# Minibinder design against an Actinomycetota VOC family protein

Target, a VOC family protein from Actinomycetota (possibly a single domain): MKTTSVTVGVLVGDLPAASRWYQTVFELDGPSVEPVEGIVEYLIGGCWLQLAEAPPDPGGWVFRVGVPDVQAEHARLETLGISAGPIHRVDDVIEYFEFTDPDGNRLSFYTVIQP

Starting design, a 94-residue minibinder: SMPSKLEVMEKTKEKLPNYNFFVIMEPDPDDPDGVMVPSRLILISDDMEKAFVIDFEKDPETGEPIYKVRRVGYEGEPKEFDSLDDALDYVANN

Predicted structure:
Amino acid sequence: MKTTSVTVGVLVGDLPAASRWYQTVFELDGPSVEPVEGIVEYLIGGCWLQLAEAPPDPGGWVFRVGVPDVQAEHARLETLGISAGPIHRVDDVIEYFEFTDPDGNRLSFYTVIQP
Amino acid sequence: SMPSKLEVMEKTKEKLPNYNFFVIMEPDPDDPDGVMVPSRLILISDDMEKAFVIDFEKDPETGEPIYKVRRVGYEGEPKEFDSLDDALDYVANN
């Protein structure tokens, strides 16, 4: 199977507020793509994150994003007043933590560890 | 053929609902456009007691996927499987 792109969709209750939250958390500074009213999309690590304005339905999936340094990102989220879970470490494999957006959608930052 | 990222995520969620998983993507060396494909699946149980790594390789003769499973912290050669389902079943049973 050949693929051309991947989009992951989350439902948010207040699209302008959620859009600002995601721009802040992921340090996005470019224009969003708004293919139709009530939908905004951001390119994150080669994957499209779609925010769709609808009653939130959190759960089932975790949007996981690889970053160079989860320790730095965890500290940065604290300075933004965003509560994040503890950093978990599996030696020689990975570090990661989880957090949620304001609508309860699950996210994770991770750093793969080179042995 | 190599599975897609979505296929890996769906099968993993179905077979291993008590695991956090991380799909590692790398450029396919056999694709002239360098299309990103799954290369590794990291599996960590919710209680942090178990961790497995599945490496996604190609059989040099057939080009078909080979799934090499190892448990983190355990010595020995990885266990090989011809299908992702069998590799995930092995993790579920160990």

The site consists of target strands and neighbouring loops. Initially, binder strand residues F22, I42 and I44 cover a largely hydrophobic patch formed by target V90, V93, I94, Y96 and Y110. Binder N20 and F21 hydrogen-bond to target R64, while the binder's first helix rests against target G60 and W61.

All structures and binding effects described here are computed predictions, not measurements. Each design is made from the incumbent, the best design so far.

1. P3A+M9R+F21V+M48R. In helix 1, P3 has no steady contact and M9 rests on target W61; the F21 backbone hydrogen-bonds to target R64, and loop residue M48 meets target H88. The design is a far better predicted binder and becomes the incumbent. A3 reaches target T3, R48 hydrogen-bonds to target H88, and R9 keeps target W61 while bonding to the target V62 backbone. V21 only grazes target R64. Binder M2 settles onto target V6, G46 and C47, while binder K13 leaves target W61. The added bonds and packing may outweigh placing R9 near the like-charged target R64, but no mutation is isolated.

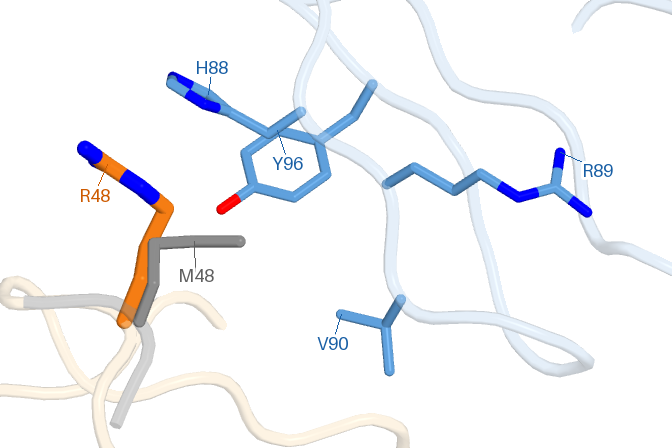
M48R near target H88, R89, V90 and Y96, with the old side chain gray, the new one orange and target residues blue. Throughout, dashed lines are the polar contacts of just the one model drawn; the text goes by what most predictions agree on, which may be fewer bonds.

2. M2L+E7F+V53S. M2 covers target V6, G46 and C47, E7 brushes target M1, and V53 in strand 3 contacts target V93. This scores below the incumbent. L2 misses target G46, and neither F7 nor S53 holds a contact, so reduced nonpolar packing is a plausible cause.

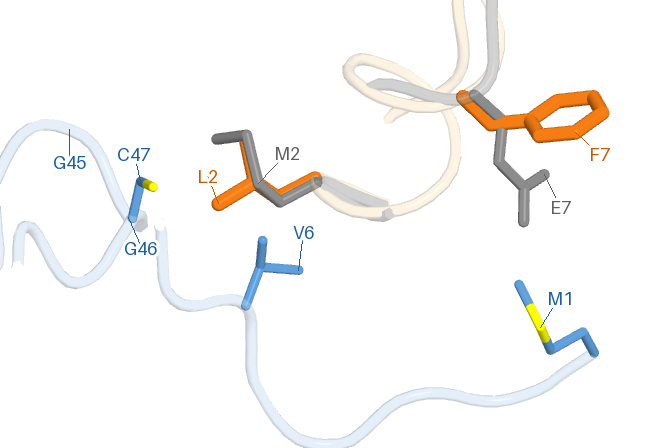
M2L and E7F with target M1, V6, G45, G46 and C47.

3. L6V+F22Y+I44V. Helix residue L6 touches target V6, F22 sits among target R64, I94, Y96 and Y110, and I44 lies on target V90 and Y96. Predicted binding is greatly diminished, and no reliable complex emerges. Burying a tyrosine hydroxyl could be costly, although the two shortened side chains cannot be excluded by this design.

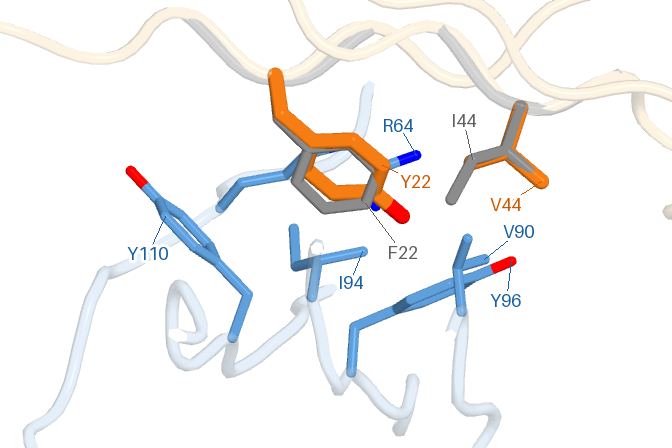
F22Y and I44V overlaid on the earlier design's pose, with target R64, V90, I94, Y96 and Y110.

4. A3V+I42Y. A3 contacts target T3, and I42 in strand 2 rests on target V93 and I94. The result is far inferior by the score, with its placement on the target uncertain. Tyrosine may be too bulky for the space isoleucine fills.

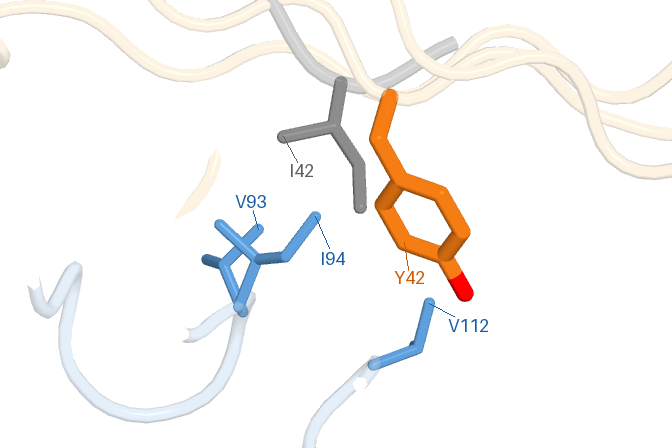
I42Y beside target V93, I94 and V112.

5. E14A+I24T+I44V. Helix residue E14 has no stable target partner, I24 in strand 1 meets target V112, and I44 covers target V90 and Y96. The design scores above the incumbent and replaces it. T24 and V44 keep those partners. Binder R40 now hydrogen-bonds to the target Q114 backbone, I42 reaches target V112, and A51 meets target V90. Smaller side chains may let the sheet sit closer. I44V is tolerated here, which points toward L6V or F22Y as the problem in design 3.

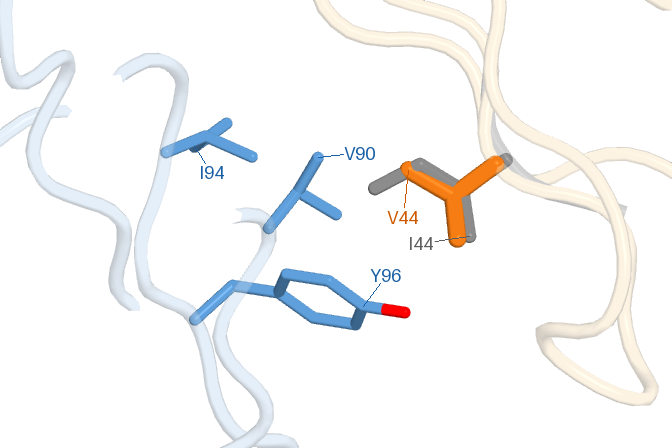
I44V with target V90, I94 and Y96.

6. A3Q+E10W+R48S+V53Y. A3 touches target T3 and V53 touches target V93, while E10 and R48 hydrogen-bond to target W61 and H88 respectively. This is a much poorer predicted binder. Q3 adds target M1, but W10 and Y53 make no lasting contact, S48 scarcely reaches target H88, and binder R40 loses its bond. The missing hydrogen bonds probably contribute.

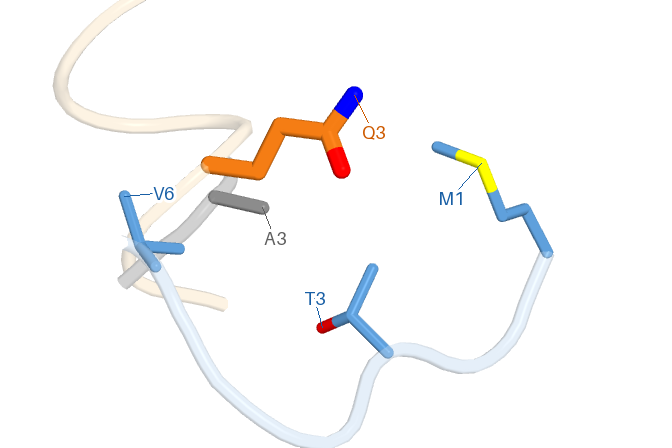
A3Q near target M1, T3 and V6.

7. M2R+I42V+V44H+R48H. M2 lies on target V6, G46 and C47; I42 on target V93, I94 and V112; and V44 on target V90 and Y96. R48 bonds to target H88. The combination scores far below the incumbent. Binder H44 and N20 gain hydrogen bonds to target Y96, yet R2 disengages, V42 loses target V112, and H48 keeps only its packing. Helix 1 also releases target T3 and W61, suggesting that the new bonds cannot repay such widespread losses.

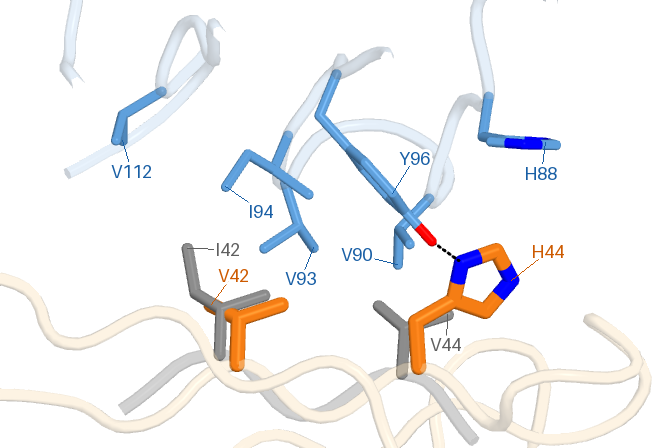
I42V and V44H with target H88, V90, V93, I94, Y96 and V112.

8. M2Y+T24V+I42K. M2 occupies the patch at target V6, G46 and C47, T24 touches target V112, and I42 spans target V93, I94 and V112. The mutations are predicted to diminish binding sharply, leaving no dependable binding mode. One likely cost is lysine's charge among nonpolar side chains, which cannot replace the water it sheds.

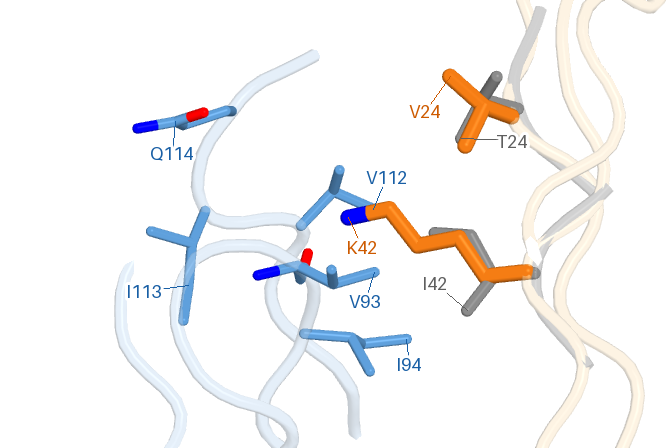
I42K and T24V overlaid on the earlier design's pose, with target V93, I94, V112, I113 and Q114.

9. N20D+L88I. N20 in strand 1 lies against target R64 and hydrogen-bonds to it; L88 in helix 2 has no steady target contact. The design is superior by the score and becomes the incumbent. D20 forms a salt bridge with target R64 and both touches and hydrogen-bonds to target Y96, despite the nearby negative charge of target E98. Binder R9 now also leans on target R64. Charge pairing is the likeliest explanation, though I88, still without a target contact, could act through the fold.

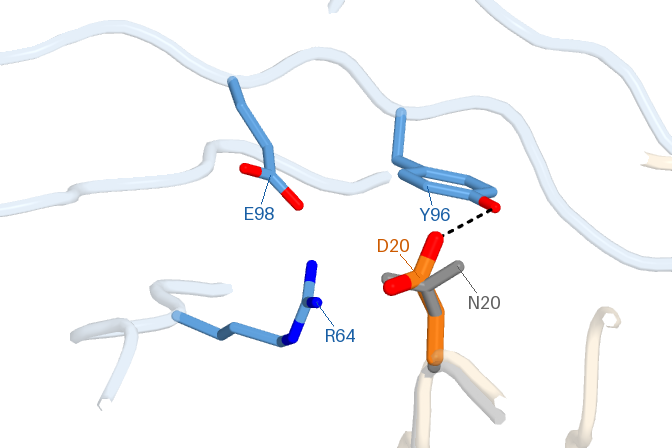
N20D with target R64, Y96 and E98.

10. M2L+E10N+V21L+V53R. M2 contacts target V6, G46 and C47, E10 bonds to target W61, V21 grazes target R64, and V53 meets target V93. The design scores far lower and cannot be placed with confidence. Asparagine may be too short to preserve the bond, and arginine seems a poor partner for a valine.

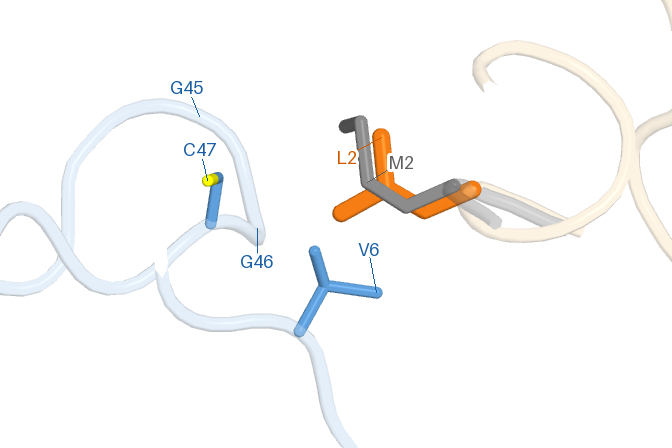
M2L beside target V6, G45, G46 and C47.

11. S1R+R9K. The N-terminal S1 brushes target T3, while R9 lies against target W61 and R64 and bonds to the target V62 backbone. A far poorer predicted binder results. Neither new residue holds a contact, and binder M2 leaves its patch. Since lysine retains the charge, arginine's flat, hydrogen-bonding guanidinium group may be what matters, though S1R could share the blame.

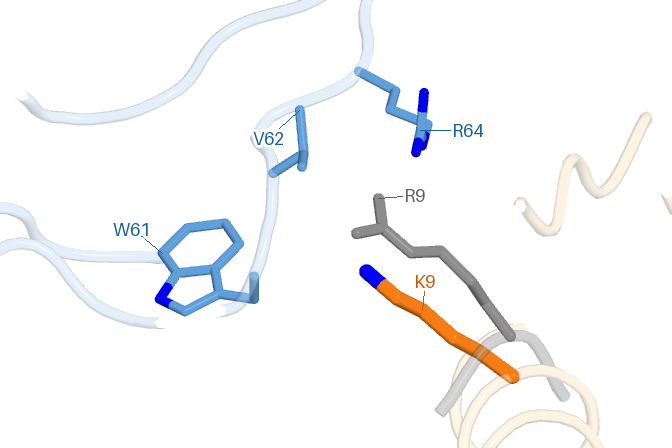
R9K with target W61, V62 and R64.

12. M2D+L6Y+R40M+V72I. M2 covers target V6, G46 and C47, L6 touches target V6, R40 bonds to the target Q114 backbone, and loop residue V72 meets target V90 and V93. By the score, this is far inferior. Y6 adds target C47 and I72 keeps both partners, but D2 retains only target G46, and M40 loses the bond. Binder V44 and V53 also lose target Y96 and V93 respectively. Weaker packing in both helix and sheet may explain the drop.

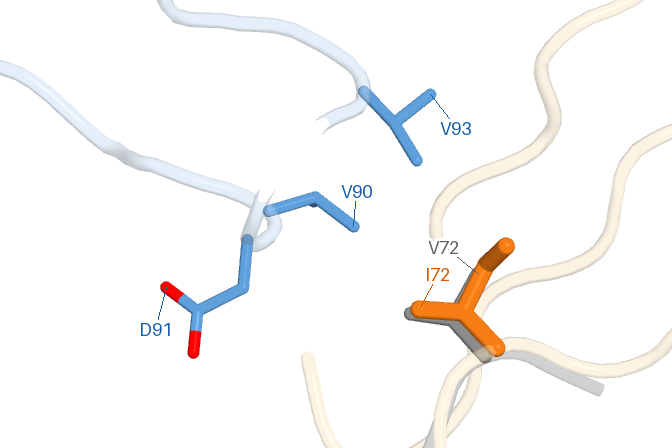
V72I near target V90, D91 and V93.

13. E10F+V23I+A51Y+R70L. E10 bonds to target W61 and A51 rests on target V90; strand residues V23 and R70 skim target Y110 and V93 respectively. Predicted binding falls steeply, with no trustworthy arrangement of the complex. Phenylalanine's side chain cannot supply glutamate's hydrogen bond, and tyrosine may overfill the space at position 51.

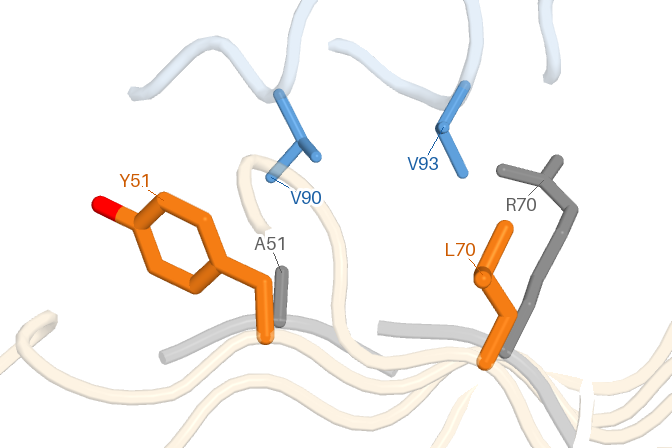
A51Y and R70L with target V90 and V93.

14. L6V+E10Q. Both lie in helix 1, where L6 contacts target V6 and E10 hydrogen-bonds to target W61. The pair scores far below the incumbent. The new valine hardly reaches target V6, Q10 has no steady partner, and binder R40 loses its bond to target Q114. Even conservative mutations appear costly here, perhaps because the helix needs leucine's reach, glutamate's stronger hydrogen-bond acceptor, or both.

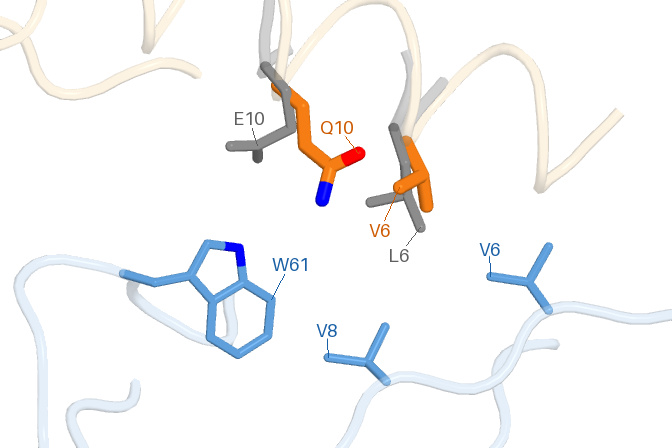
L6V and E10Q with target V6, V8 and W61.

15. R9F+V21F+R40V. R9 engages target W61, V62 and R64, V21 lightly touches target R64, and R40 bonds to the target Q114 backbone. The design is a much poorer predicted binder. F9 holds no contact, F21 remains marginal, and V40 rests on target P115 instead. Binder M2 detaches as in design 11, suggesting that R9 helps position the helix.

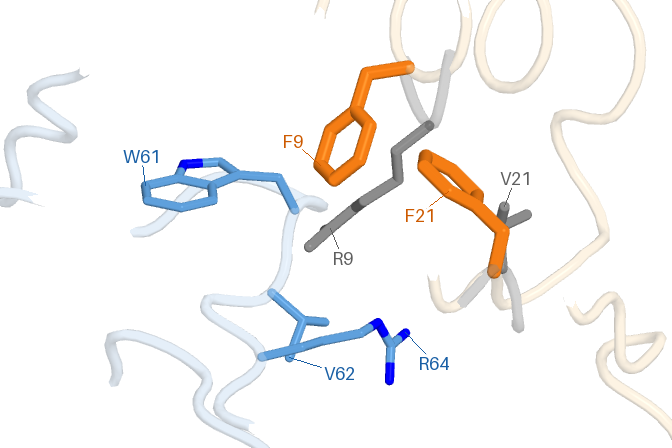
R9F and V21F near target W61, V62 and R64.

16. V21A+A51G. V21 in strand 1 skims target R64, and A51 in strand 3 contacts target V90. The score falls far below the incumbent's, and the docking is uncertain. These modest contacts do not explain so large a drop. Both mutations lower strand propensity, so the binder's sheet may be destabilized.

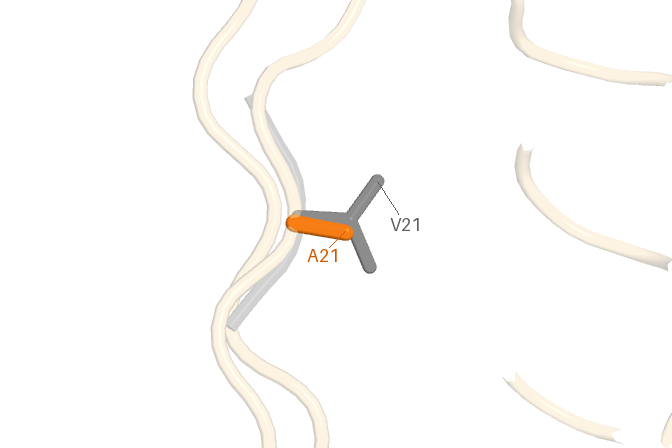
V21A, with no target residue close enough to be drawn.

17. D20E+R40Q+A51V. D20 pairs with target R64 and bonds to target Y96, R40 bonds to the target Q114 backbone, and A51 meets target V90. This design is inferior by the score. E20 keeps the salt bridge but loses target Y96, and Q40 disengages. V51 stays on target V90, while binder V44 and V72 lose that residue and V53 loses target V93. The larger residues at 20 and 51 may disturb a close fit.

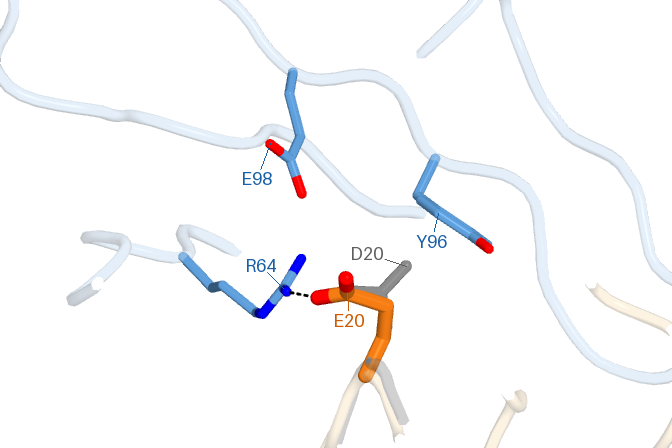
D20E beside target R64, Y96 and E98.

18. A3Y+F22D. A3 touches target T3, and F22 nestles among target R64, I94, Y96 and Y110. Binding is predicted to diminish greatly, and no convincing complex is found. Aspartate probably cannot replace the ring's broad nonpolar surface, even beside an arginine, and Y3 may add crowding.

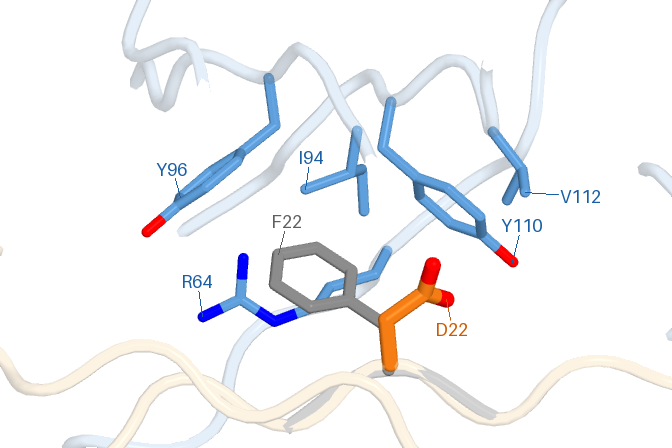
F22D overlaid on the earlier design's pose, with target R64, I94, Y96, Y110 and V112.

19. M2L+F22M+V23F+R48T. M2 rests on target V6, G46 and C47, and F22 on target R64, I94, Y96 and Y110. V23 brushes target Y110, and R48 bonds to target H88. The design scores far below the incumbent, its position on the target unresolved. Flexible methionine may substitute poorly for a rigid ring, but the four effects cannot be separated.

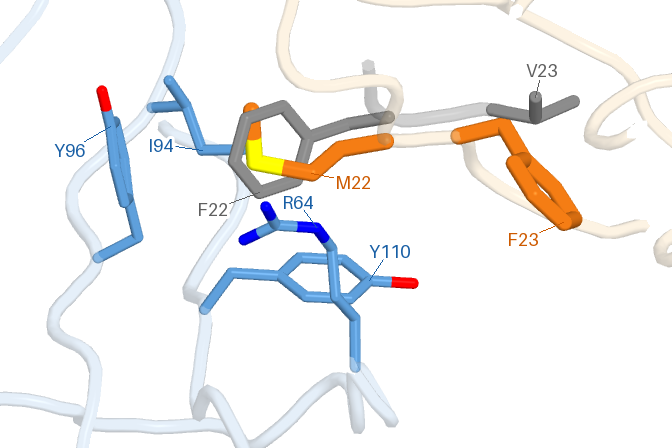
F22M and V23F with target R64, I94, Y96 and Y110.

## Final design

The best overall is design 9, a far better predicted binder than the start, with a confidently modelled interface. It carries P3A+M9R+E14A+N20D+F21V+I24T+I44V+M48R+L88I, accumulated from designs 1, 5 and 9.

Final sequence: SMASKLEVREKTKAKLPNYDVFVTMEPDPDDPDGVMVPSRLILVSDDREKAFVIDFEKDPETGEPIYKVRRVGYEGEPKEFDSLDDAIDYVANN

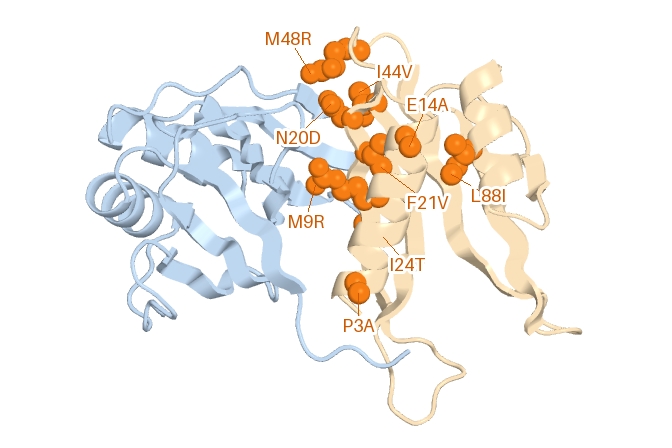
The whole final complex, with the target pale blue, the binder pale orange and side chains that differ from the start as orange spheres.

## What the target wants from a binder

The predictions favor a closely fitting, mostly nonpolar sheet face. Binder F22 supplies a ring against target R64, I94, Y96 and Y110, and I42 an aliphatic side chain over target V93, I94 and V112. Compact binder residues V44, A51, V53 and V72 together cover target V90 and V93, with T24 beside target V112.

Around that face, they favor polar groups of the right reach: aspartate at 20 for target R64 and Y96, and arginines at 40 and 48 for the target Q114 backbone and target H88. In helix 1, they favor M2 and L6 against target V6, a small residue at 3, and R9 and E10 at target W61 and V62. Binder K5 also hydrogen-bonds to target Y110, but is untested.

Because the mutations come in groups, preferences at single positions remain inferences. With that limit, the predictions argue against replacing binder M2, R9, E10 or F22, against charge or extra bulk at 42 and 53, and against either enlarging A51 or trimming it to glycine.